# An antibody Fv against a Streptomyces marincola restriction endonuclease

The binder covered a surface of helices, strands and loops on a restriction endonuclease from Streptomyces marincola, where exposed leucines and a methionine lay among polar and charged side chains. It was an antibody Fv with a heavy chain (HC) and a light chain (LC), each numbered sequentially. All structures and binding effects described here were computed, not measured.

Target sequence, possibly a single domain of the enzyme: MVVDLFDVTGNRLIECKRSVTRQSIHAAVAQLLDHRRFLAPTPLLVVLVPGRPRDDLVNLCSSLMIEVVWPDEEGGFMSSFD

Starting binder: VH: QVQLQQSGPGLVKPSGTLSLTCAVSGASVSDYAIWSWVRQSPGRGLEWIGGIAALGYIFYSPSLKSRVTMSVDQPKNQFSLHLTSVTAADTAVYYCARTDPHTSYWGQGTLVTVSS VL: DIQLTQSPSSLSVSVGDRVTITCRASQAIYNYLAWYQQKPGKAPKLLLYAASKLQSGVPSRFSGSGSGTDFTLTISSLQPEDFATYYCQHLNLPRFFGGGTKVEIK

The two are predicted to dock like this:
């Protein structure tokens, strides 16, 4: 089970998934695009995952302007937009 | 490498439909990217019309959404713009583009004039 | 939807001048902003992405800053080939452009 998060300060809608499978990424994309319809101002969209997904799945998210974020080895985070 | 080649008529009658096609080489229209149309009225700024993204998602500019459709022809590796009920205000140079967060590729531009 | 306001709309400058162009977003967009250069009769060319990162092949005299609502494009020493119109674009959807800034060399 994954819980949606909203960062009020940054106006970001964050979908957390515990895996990086195609199924999980597709579900996150659908959930983010559906939920953004109800938010004003229009939020920035983020998927938070435990590791970097396959390149084609990162590209899928990028094509929809959805940032993919995952932890690095040093306690920080990596971003598909960096 | 990635190249976008536009085609379509440069003259459209008022109340008619503007139709343009963008042929892609060096990449597939099935690639996860935003395949966009942008226009520029003479002497004016750039206006994003809309874009086709992955999984069949299509986004349109709110000001044009009632008159615009976009589509992909995967066998021909092309994507297209249709804008209905055109007026003189739709006279512009139309560009197709592929945009990624870190790169962009643009067609050559097509001047479309709406005139009797 | 996120609106972008560019200023100035035009400016006349001399070769060697420092040029600063601003782009203001109607809401915070993080660093999701691109800068384009467009010369007459040509398609726009991407200069900077992620507000401040130079696209390959772009001269180092171009720089960008900002990470919220206020963004700047700077040309440290204008060259003759830099006369053009400059546009900002946010990368959220719909991907609106700013109104543009025409830089004329004079």
């Amino acid at each position: 089970m994954v819980v949606d998060l909203f960062d009020v300060t940054g106006n970001r809608l964050i979908e957390c998934k515990r895996s990086v499978t195609r199924q999980s990424i597709h579900a996150a994309v659908a959930q983010l695009l559906d939920h953004r319809r109800f938010l004003a101002p229009t939020p920035l969209l983020v998927v938070l995952v435990p590791g970097r997904p396959r390149d084609d799945l990162v590209n899928l998210c990028s094509s929809l302007m959805i940032e993919v974020v995952w932890p690095d080895e040093e306690g920080g985070f990596m971003s598909s937009f960096d | 490498q990635v190249q976008l080649q536009q085609s379509g008529p440069g003259l459209v009658k008022p109340s008619g439909t503007l139709s343009l096609t963008c042929a892609v080489s060096g990449a597939s229209v099935s690639d996860y990217a935003i395949w966009s149309w942008v226009r520029q009225s003479p002497g004016r700024g750039l206006e994003w019309i809309g874009g086709i993204a992955a999984l069949g998602y299509i986004f349109y500019s709110p000001s044009l959404k009632s008159r615009v459709t976009m589509s992909v022809d995967q066998p021909k590796n092309q994507f297209s713009l249709h804008l209905t009920s055109v007026t003189a205000a739709d006279t512009a140079v139309y560009y197709c583009a592929r945009t990624d967060p870190h790169t962009s590729y643009w067609g050559q531009g097509t001047l479309v004039t709406v005139s009797s | 939807d996120i609106q972008l306001t560019q200023s100035p709309s035009s400016l006349s400058v001399s070769v060697g001048d420092r040029v600063t162009i601003t782009c203001r977003a109607s809401q915070a967009i993080y660093n999701y902003l691109a800068w384009y250069q467009q010369k007459p009769g040509k398609a726009p060319k991407l200069l900077l992405y992620a507000a401040s990162k130079l696209q390959s092949g772009v001269p180092s005299r171009f720089s960008g800053s900002g990470s919220g609502t206020d963004f700047t494009l700077t040309i440290s020493s204008l060259q003759p080939e830099d006369f053009a119109t400059y546009y900002c674009q946010h990368l959220n959807l719909p991907r609106f452009f700013g109104g543009g800034t025409k830089v004329e060399i004079k």

Initially, the HC lay against the helical stretch from target D56 to L64, while the LC reached target P41 to L44, M65, E67 and F81. Each round was compared with the reference, the best design up to that point.

## LC Y32->S

Introducing LC Y32->S greatly decreased the binder's predicted affinity. The tyrosine, in CDR-L1, had packed against target L44, M65 and F81 and hydrogen-bonded to E67. The variant could not be placed reliably on the target. Serine keeps a hydroxyl but is probably too short to reach these partners.

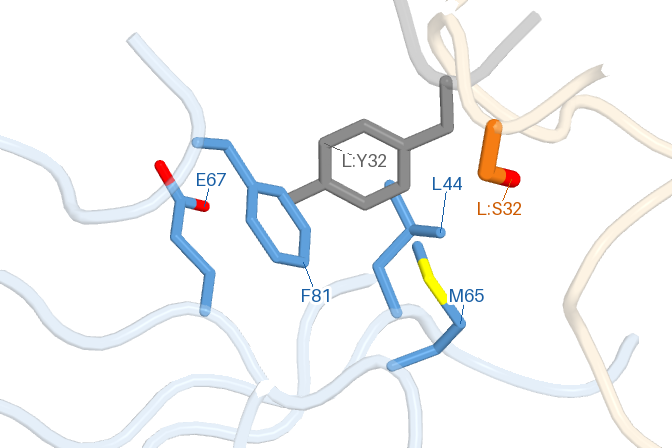
LC Y32->S near target L44, M65, E67 and F81, with the old side chain in gray, the new one in orange and target residues in blue. In every panel, a dashed line is a polar contact in that particular model; some don't hold up in repeat predictions, and the text doesn't count them.

## LC Y32->D

The complex bearing LC Y32->D was predicted to be far looser than the reference, and its binding geometry was uncertain. Aspartate presumably gave up the ring's nonpolar contacts while bringing a negative charge toward target E67.

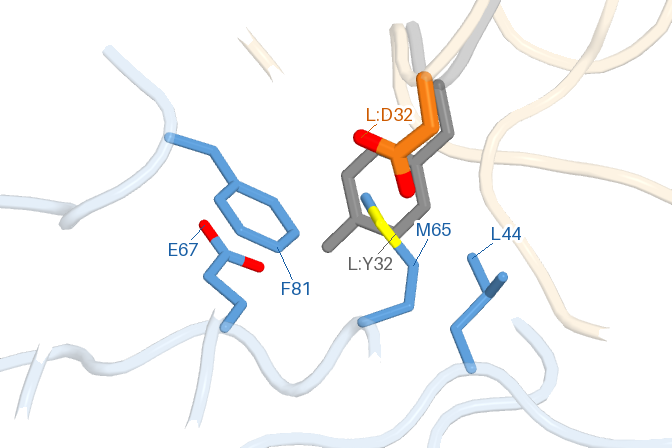
LC Y32->D, laid onto the earlier design's pose, near target L44, M65, E67 and F81.

## HC Y32->E

As modelled, the binder bearing HC Y32->E engaged the target less tightly than the reference did. This CDR-H1 tyrosine had rested on target D56, N59 and L60. No dependable arrangement emerged for glutamate, whose charge may have been unwelcome beside D56.

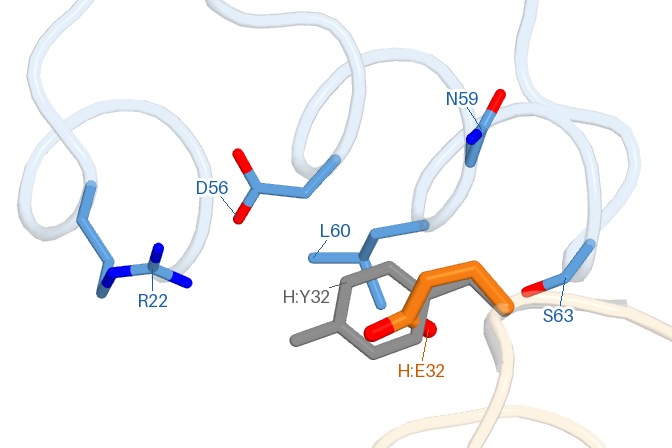
HC Y32->E near target D56, N59 and L60.

## HC F59->W/LC R95->V

Binding was evaluated for HC F59->W/LC R95->V, which neither helped nor hurt in the prediction. HC F59 had packed against target L64, whereas tryptophan lay against R36. LC R95 had only grazed target M65, and valine made no lasting contact. Elsewhere, HC I34 gained target M65, and HC H102 reached F81 and the S80 backbone. Gains and losses may have balanced, and the starting design remained the reference.

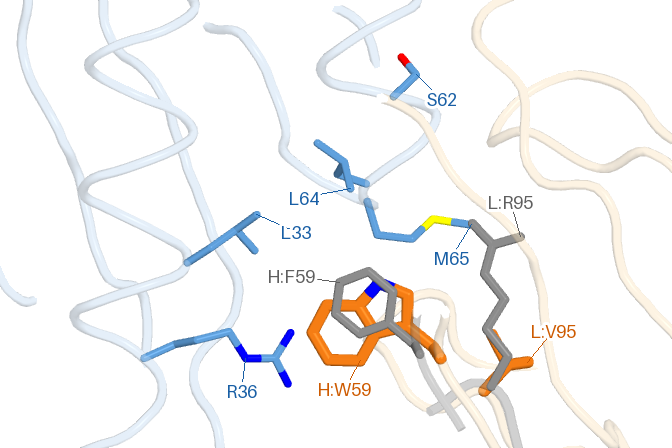
HC F59->W/LC R95->V near target R36, L64 and M65.

## HC Y32->W

Owing to HC Y32->W, the modelled complex weakened sharply, leaving no trustworthy picture of the interface. Tryptophan is aromatic too, but its larger ring system may have fitted poorly where tyrosine met target D56, N59 and L60.

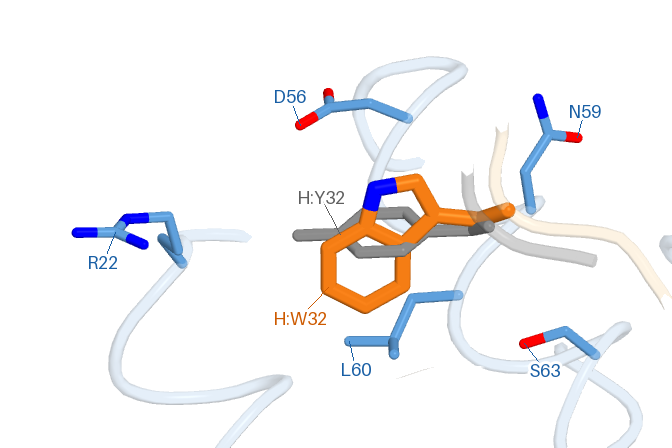
HC Y32->W near target D56, N59 and L60.

## HC Y32->F/LC L93->M

Where HC Y32->F/LC L93->M was made, predicted affinity fell steeply. Phenylalanine removed the HC tyrosine's hydroxyl. Methionine replaced a CDR-L3 leucine that had packed against target L64 and hydrogen-bonded through its backbone to R36. Both changes were conservative, and without a reliable model of the complex neither could be singled out.

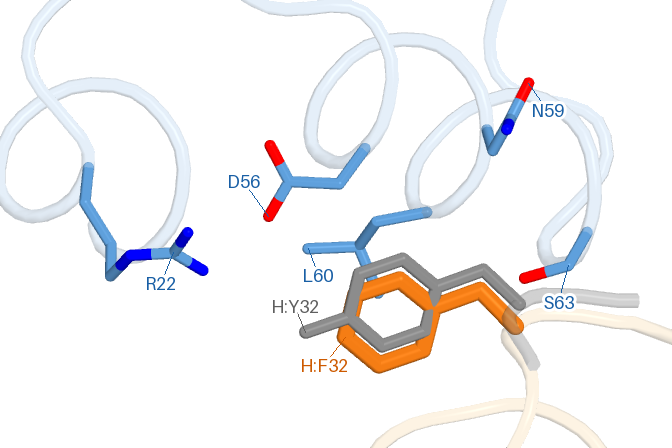
HC Y32->F near target D56, N59 and L60.

## HC Y32->T/LC L93->I

Introducing HC Y32->T/LC L93->I decreased predicted affinity. Both new side chains branch close to the backbone, which might have disturbed the packing on target D56, N59 and L60 or on L64. The variant's position was uncertain, so the cause remained open.

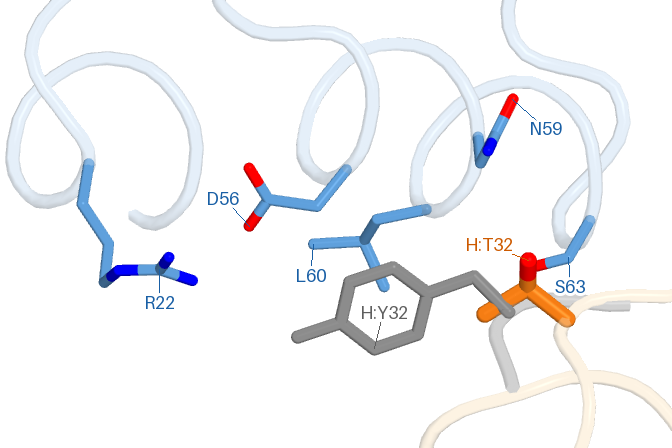
HC Y32->T near target D56, N59 and L60.

## HC Y32->W/HC A54->Y

The complex with HC Y32->W/HC A54->Y was likely much looser than the reference, and no convincing bound arrangement was found. HC A54, in CDR-H2, had lightly brushed target L60, S63 and L64, where a tyrosine might be crowded. The tryptophan had already been very costly alone, however, so the tyrosine's share was unknown.

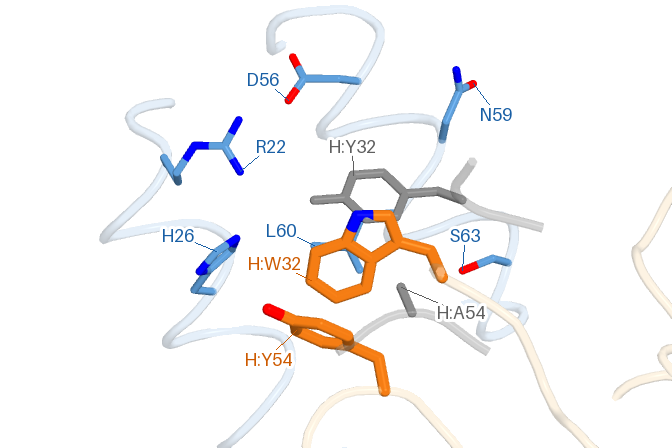
HC Y32->W/HC A54->Y near target D56, N59, L60 and S63.

## LC Y32->R

The binder bearing LC Y32->R was predicted to engage the target more tightly than the reference did. Arginine kept the packing on target L44 and F81, formed a salt bridge with E67 in place of the hydrogen bond, and hydrogen-bonded to the backbones of L45 and M65. Its long stem and positive tip apparently supplied the reach and complementarity that serine and aspartate lacked.

Elsewhere, LC Y30 gained target R12 and L44, and HC H102 bonded to the D82 backbone. LC Q27 lost its hold on target P41 and T42, as did HC I34 on S63. This design became the reference.

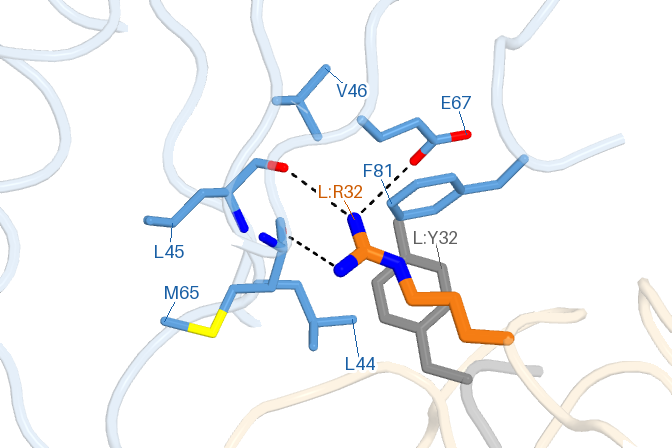
LC Y32->R near target L44, L45, M65, E67 and F81.

## LC Q27->F

In the computation, LC Q27->F neither helped nor hurt binding. Glutamine had only skimmed target N11, P41 and T42, while phenylalanine packed against P41. Some HC packing was added, but HC P101 left target F81, and HC H102 and LC N31 lost their hydrogen bonds to D82. These shifts may have cancelled, and the replacement was not kept.

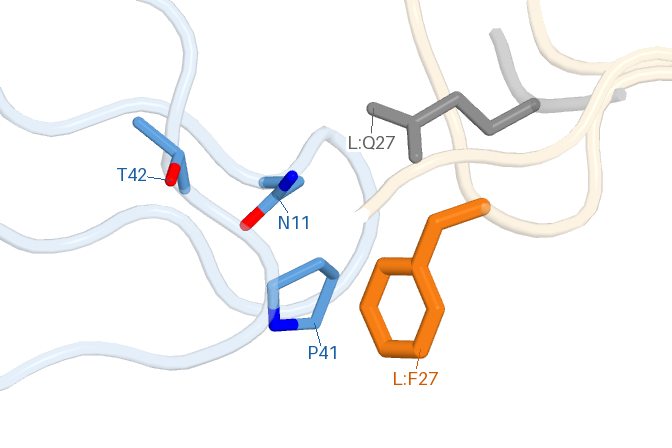
LC Q27->F near target N11, P41 and T42.

## LC L91->Y/LC L93->R

Owing to LC L91->Y/LC L93->R, the predicted complex weakened greatly and could not be modelled with confidence. In the reference, LC L91 packed against target F81 and LC L93 against M65. Added bulk at the first position or charge at the second could have spoiled this nonpolar contact.

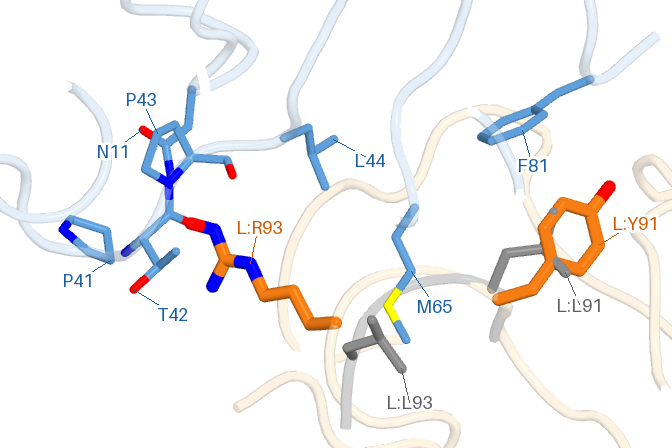
LC L91->Y/LC L93->R near target L44, M65 and F81.

## HC A54->V

Where HC A54->V was made, computed affinity dropped sharply. In the reference, the alanine's backbone hydrogen-bonded to target S63. The variant had no reliable placement, but so close an approach to the helix plausibly left little room for valine's extra methyl groups.

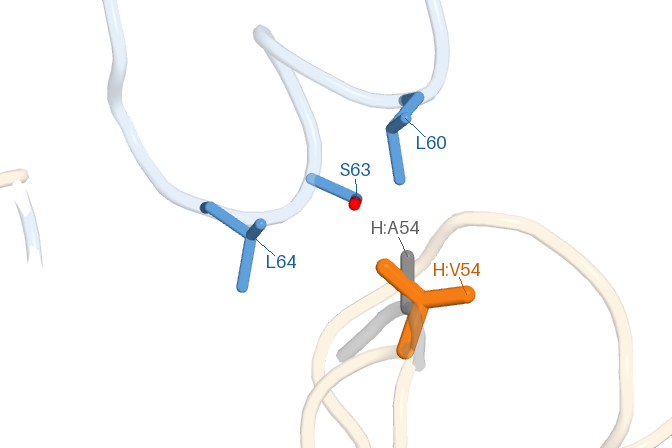
HC A54->V near target L60, S63 and L64.

## HC Y32->W/LC N31->L

Introducing HC Y32->W/LC N31->L lowered predicted affinity. Tryptophan kept target N59 and L60 but lost D56, and leucine could not reproduce the hydrogen bond from LC N31 to target D82. Despite new HC packing on target S63 and L64, HC A54 lost its bond to S63 and HC F59 left L64. Either replacement could have contributed.

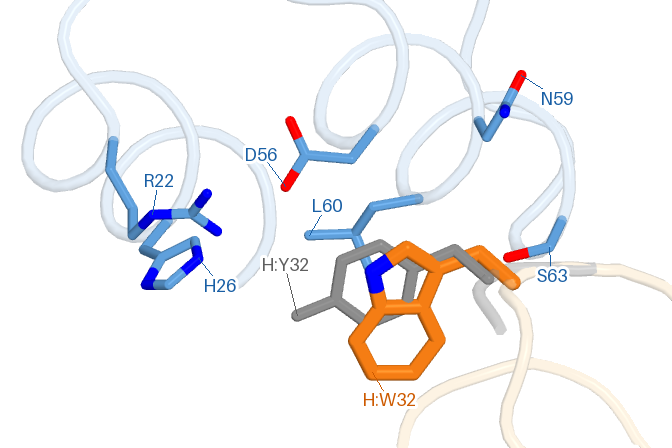
HC Y32->W near target D56, N59 and L60.

## HC A54->M/HC P101->L

The complex carrying HC A54->M/HC P101->L was expected to be far looser than the reference, and its structure was uncertain. Methionine added bulk beside the backbone bond to target S63. Leucine replaced a CDR-H3 proline that had packed against target S62 and F81 and probably stiffened its loop. The two effects could not be separated.

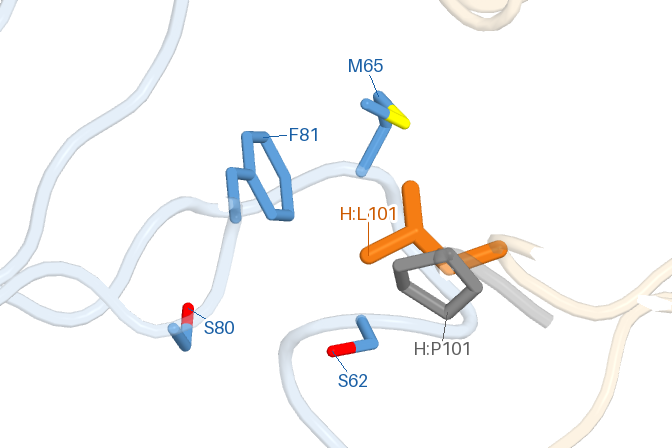
HC P101->L near target S62 and F81.

## HC Y32->V

The binder bearing HC Y32->V engaged the target about as tightly as the reference did in the model. Valine retained only target L60 of the tyrosine's three partners. HC L55, Y57 and F59 gained target H26, V29 and L33, respectively, while HC A54 lost its bond to S63 and HC P101 left S62 and F81. This rearrangement may have compensated for the missing ring. The reference was unchanged.

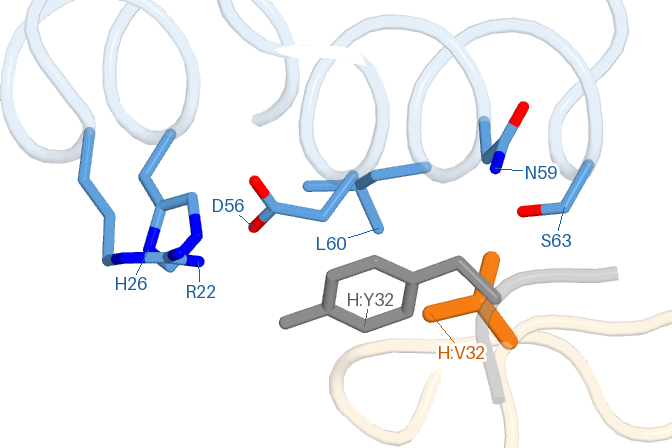
HC Y32->V near target D56, N59 and L60.

## HC A33->T/LC L93->F

Binding was evaluated for HC A33->T/LC L93->F, which was predicted to help. Threonine, like the alanine before it, scarcely met target S63. Phenylalanine spanned target L64 and M65, where leucine had covered only M65. LC Y30 also gained target G10, and LC R95 settled against M65. Broader nonpolar packing was a plausible explanation, although neither replacement was tested alone. Both were carried into the new reference.

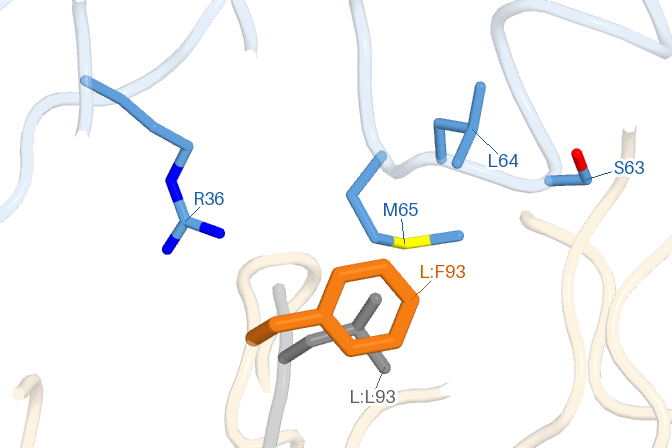
LC L93->F near target L64 and M65.

## HC I34->Y

Owing to HC I34->Y, the modelled complex strengthened. Isoleucine had hardly reached target S63, whereas tyrosine packed against both S63 and M65, and HC L55 gained target H26. The longer aromatic side chain seemed to fill unused space beside the methionine. This design became the reference.

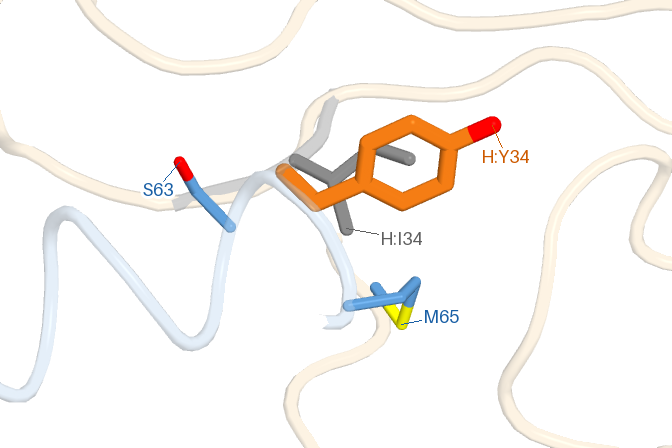
HC I34->Y near target S63 and M65.

## HC Y32->L

Where HC Y32->L was made, predicted affinity fell greatly. Leucine kept target D56 and L60 but lost N59. HC Y34 left target M65 and HC P101 left S62 and F81, while HC Y57 gained V29 and LC N31 bonded to the F81 backbone. The contacts did not fully explain why leucine fared so much worse than valine had. The replacement was not kept.

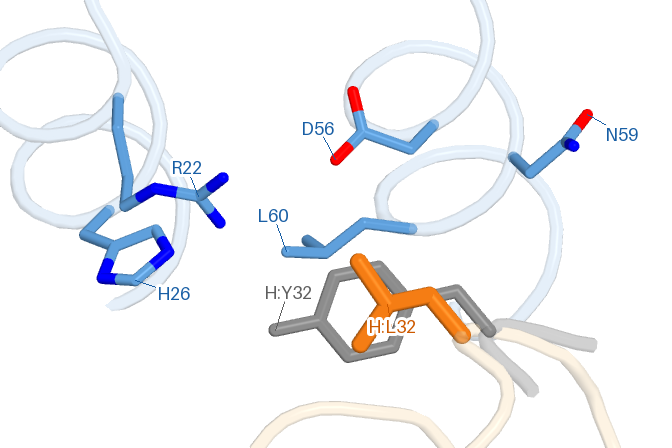
HC Y32->L near target D56, N59 and L60.

## The resulting design

The best design overall combined HC A33->T/HC I34->Y/LC Y32->R/LC L93->F. It was predicted to bind far better than the starting design, with a confidently modelled interface.

Its sequence: VH: QVQLQQSGPGLVKPSGTLSLTCAVSGASVSDYTYWSWVRQSPGRGLEWIGGIAALGYIFYSPSLKSRVTMSVDQPKNQFSLHLTSVTAADTAVYYCARTDPHTSYWGQGTLVTVSS VL: DIQLTQSPSSLSVSVGDRVTITCRASQAIYNRLAWYQQKPGKAPKLLLYAASKLQSGVPSRFSGSGSGTDFTLTISSLQPEDFATYYCQHLNFPRFFGGGTKVEIK

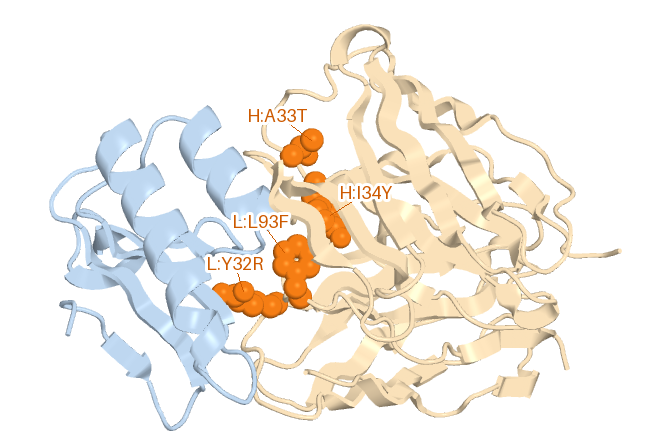
The whole final complex, with the target in pale blue, the binder in pale orange and side chains that differ from the start as orange spheres.

## What this target wants from a binder

The predictions favored a long, positive side chain at LC 32, where arginine paired with target E67 while packing on L44 and F81. Around target S63, L64 and M65 they favored aromatic cover: tyrosine at HC 34 and, less certainly, phenylalanine at LC 93, which arrived together with HC T33.

Along the target helix, the predictions favored a small residue at HC 54 and tyrosine at HC 32, where only valine did about as well. HC L55, Y57 and F59 supplied further packing, and HC P101 and LC L91 covered target F81. LC Y30, N31 and N92 and HC H102 provided surrounding hydrogen bonds.

The predictions disfavored short polar or acidic residues at LC 32, added bulk at HC 54, glutamate, tryptophan or leucine at HC 32, and the combination of tyrosine at LC 91 with arginine at LC 93.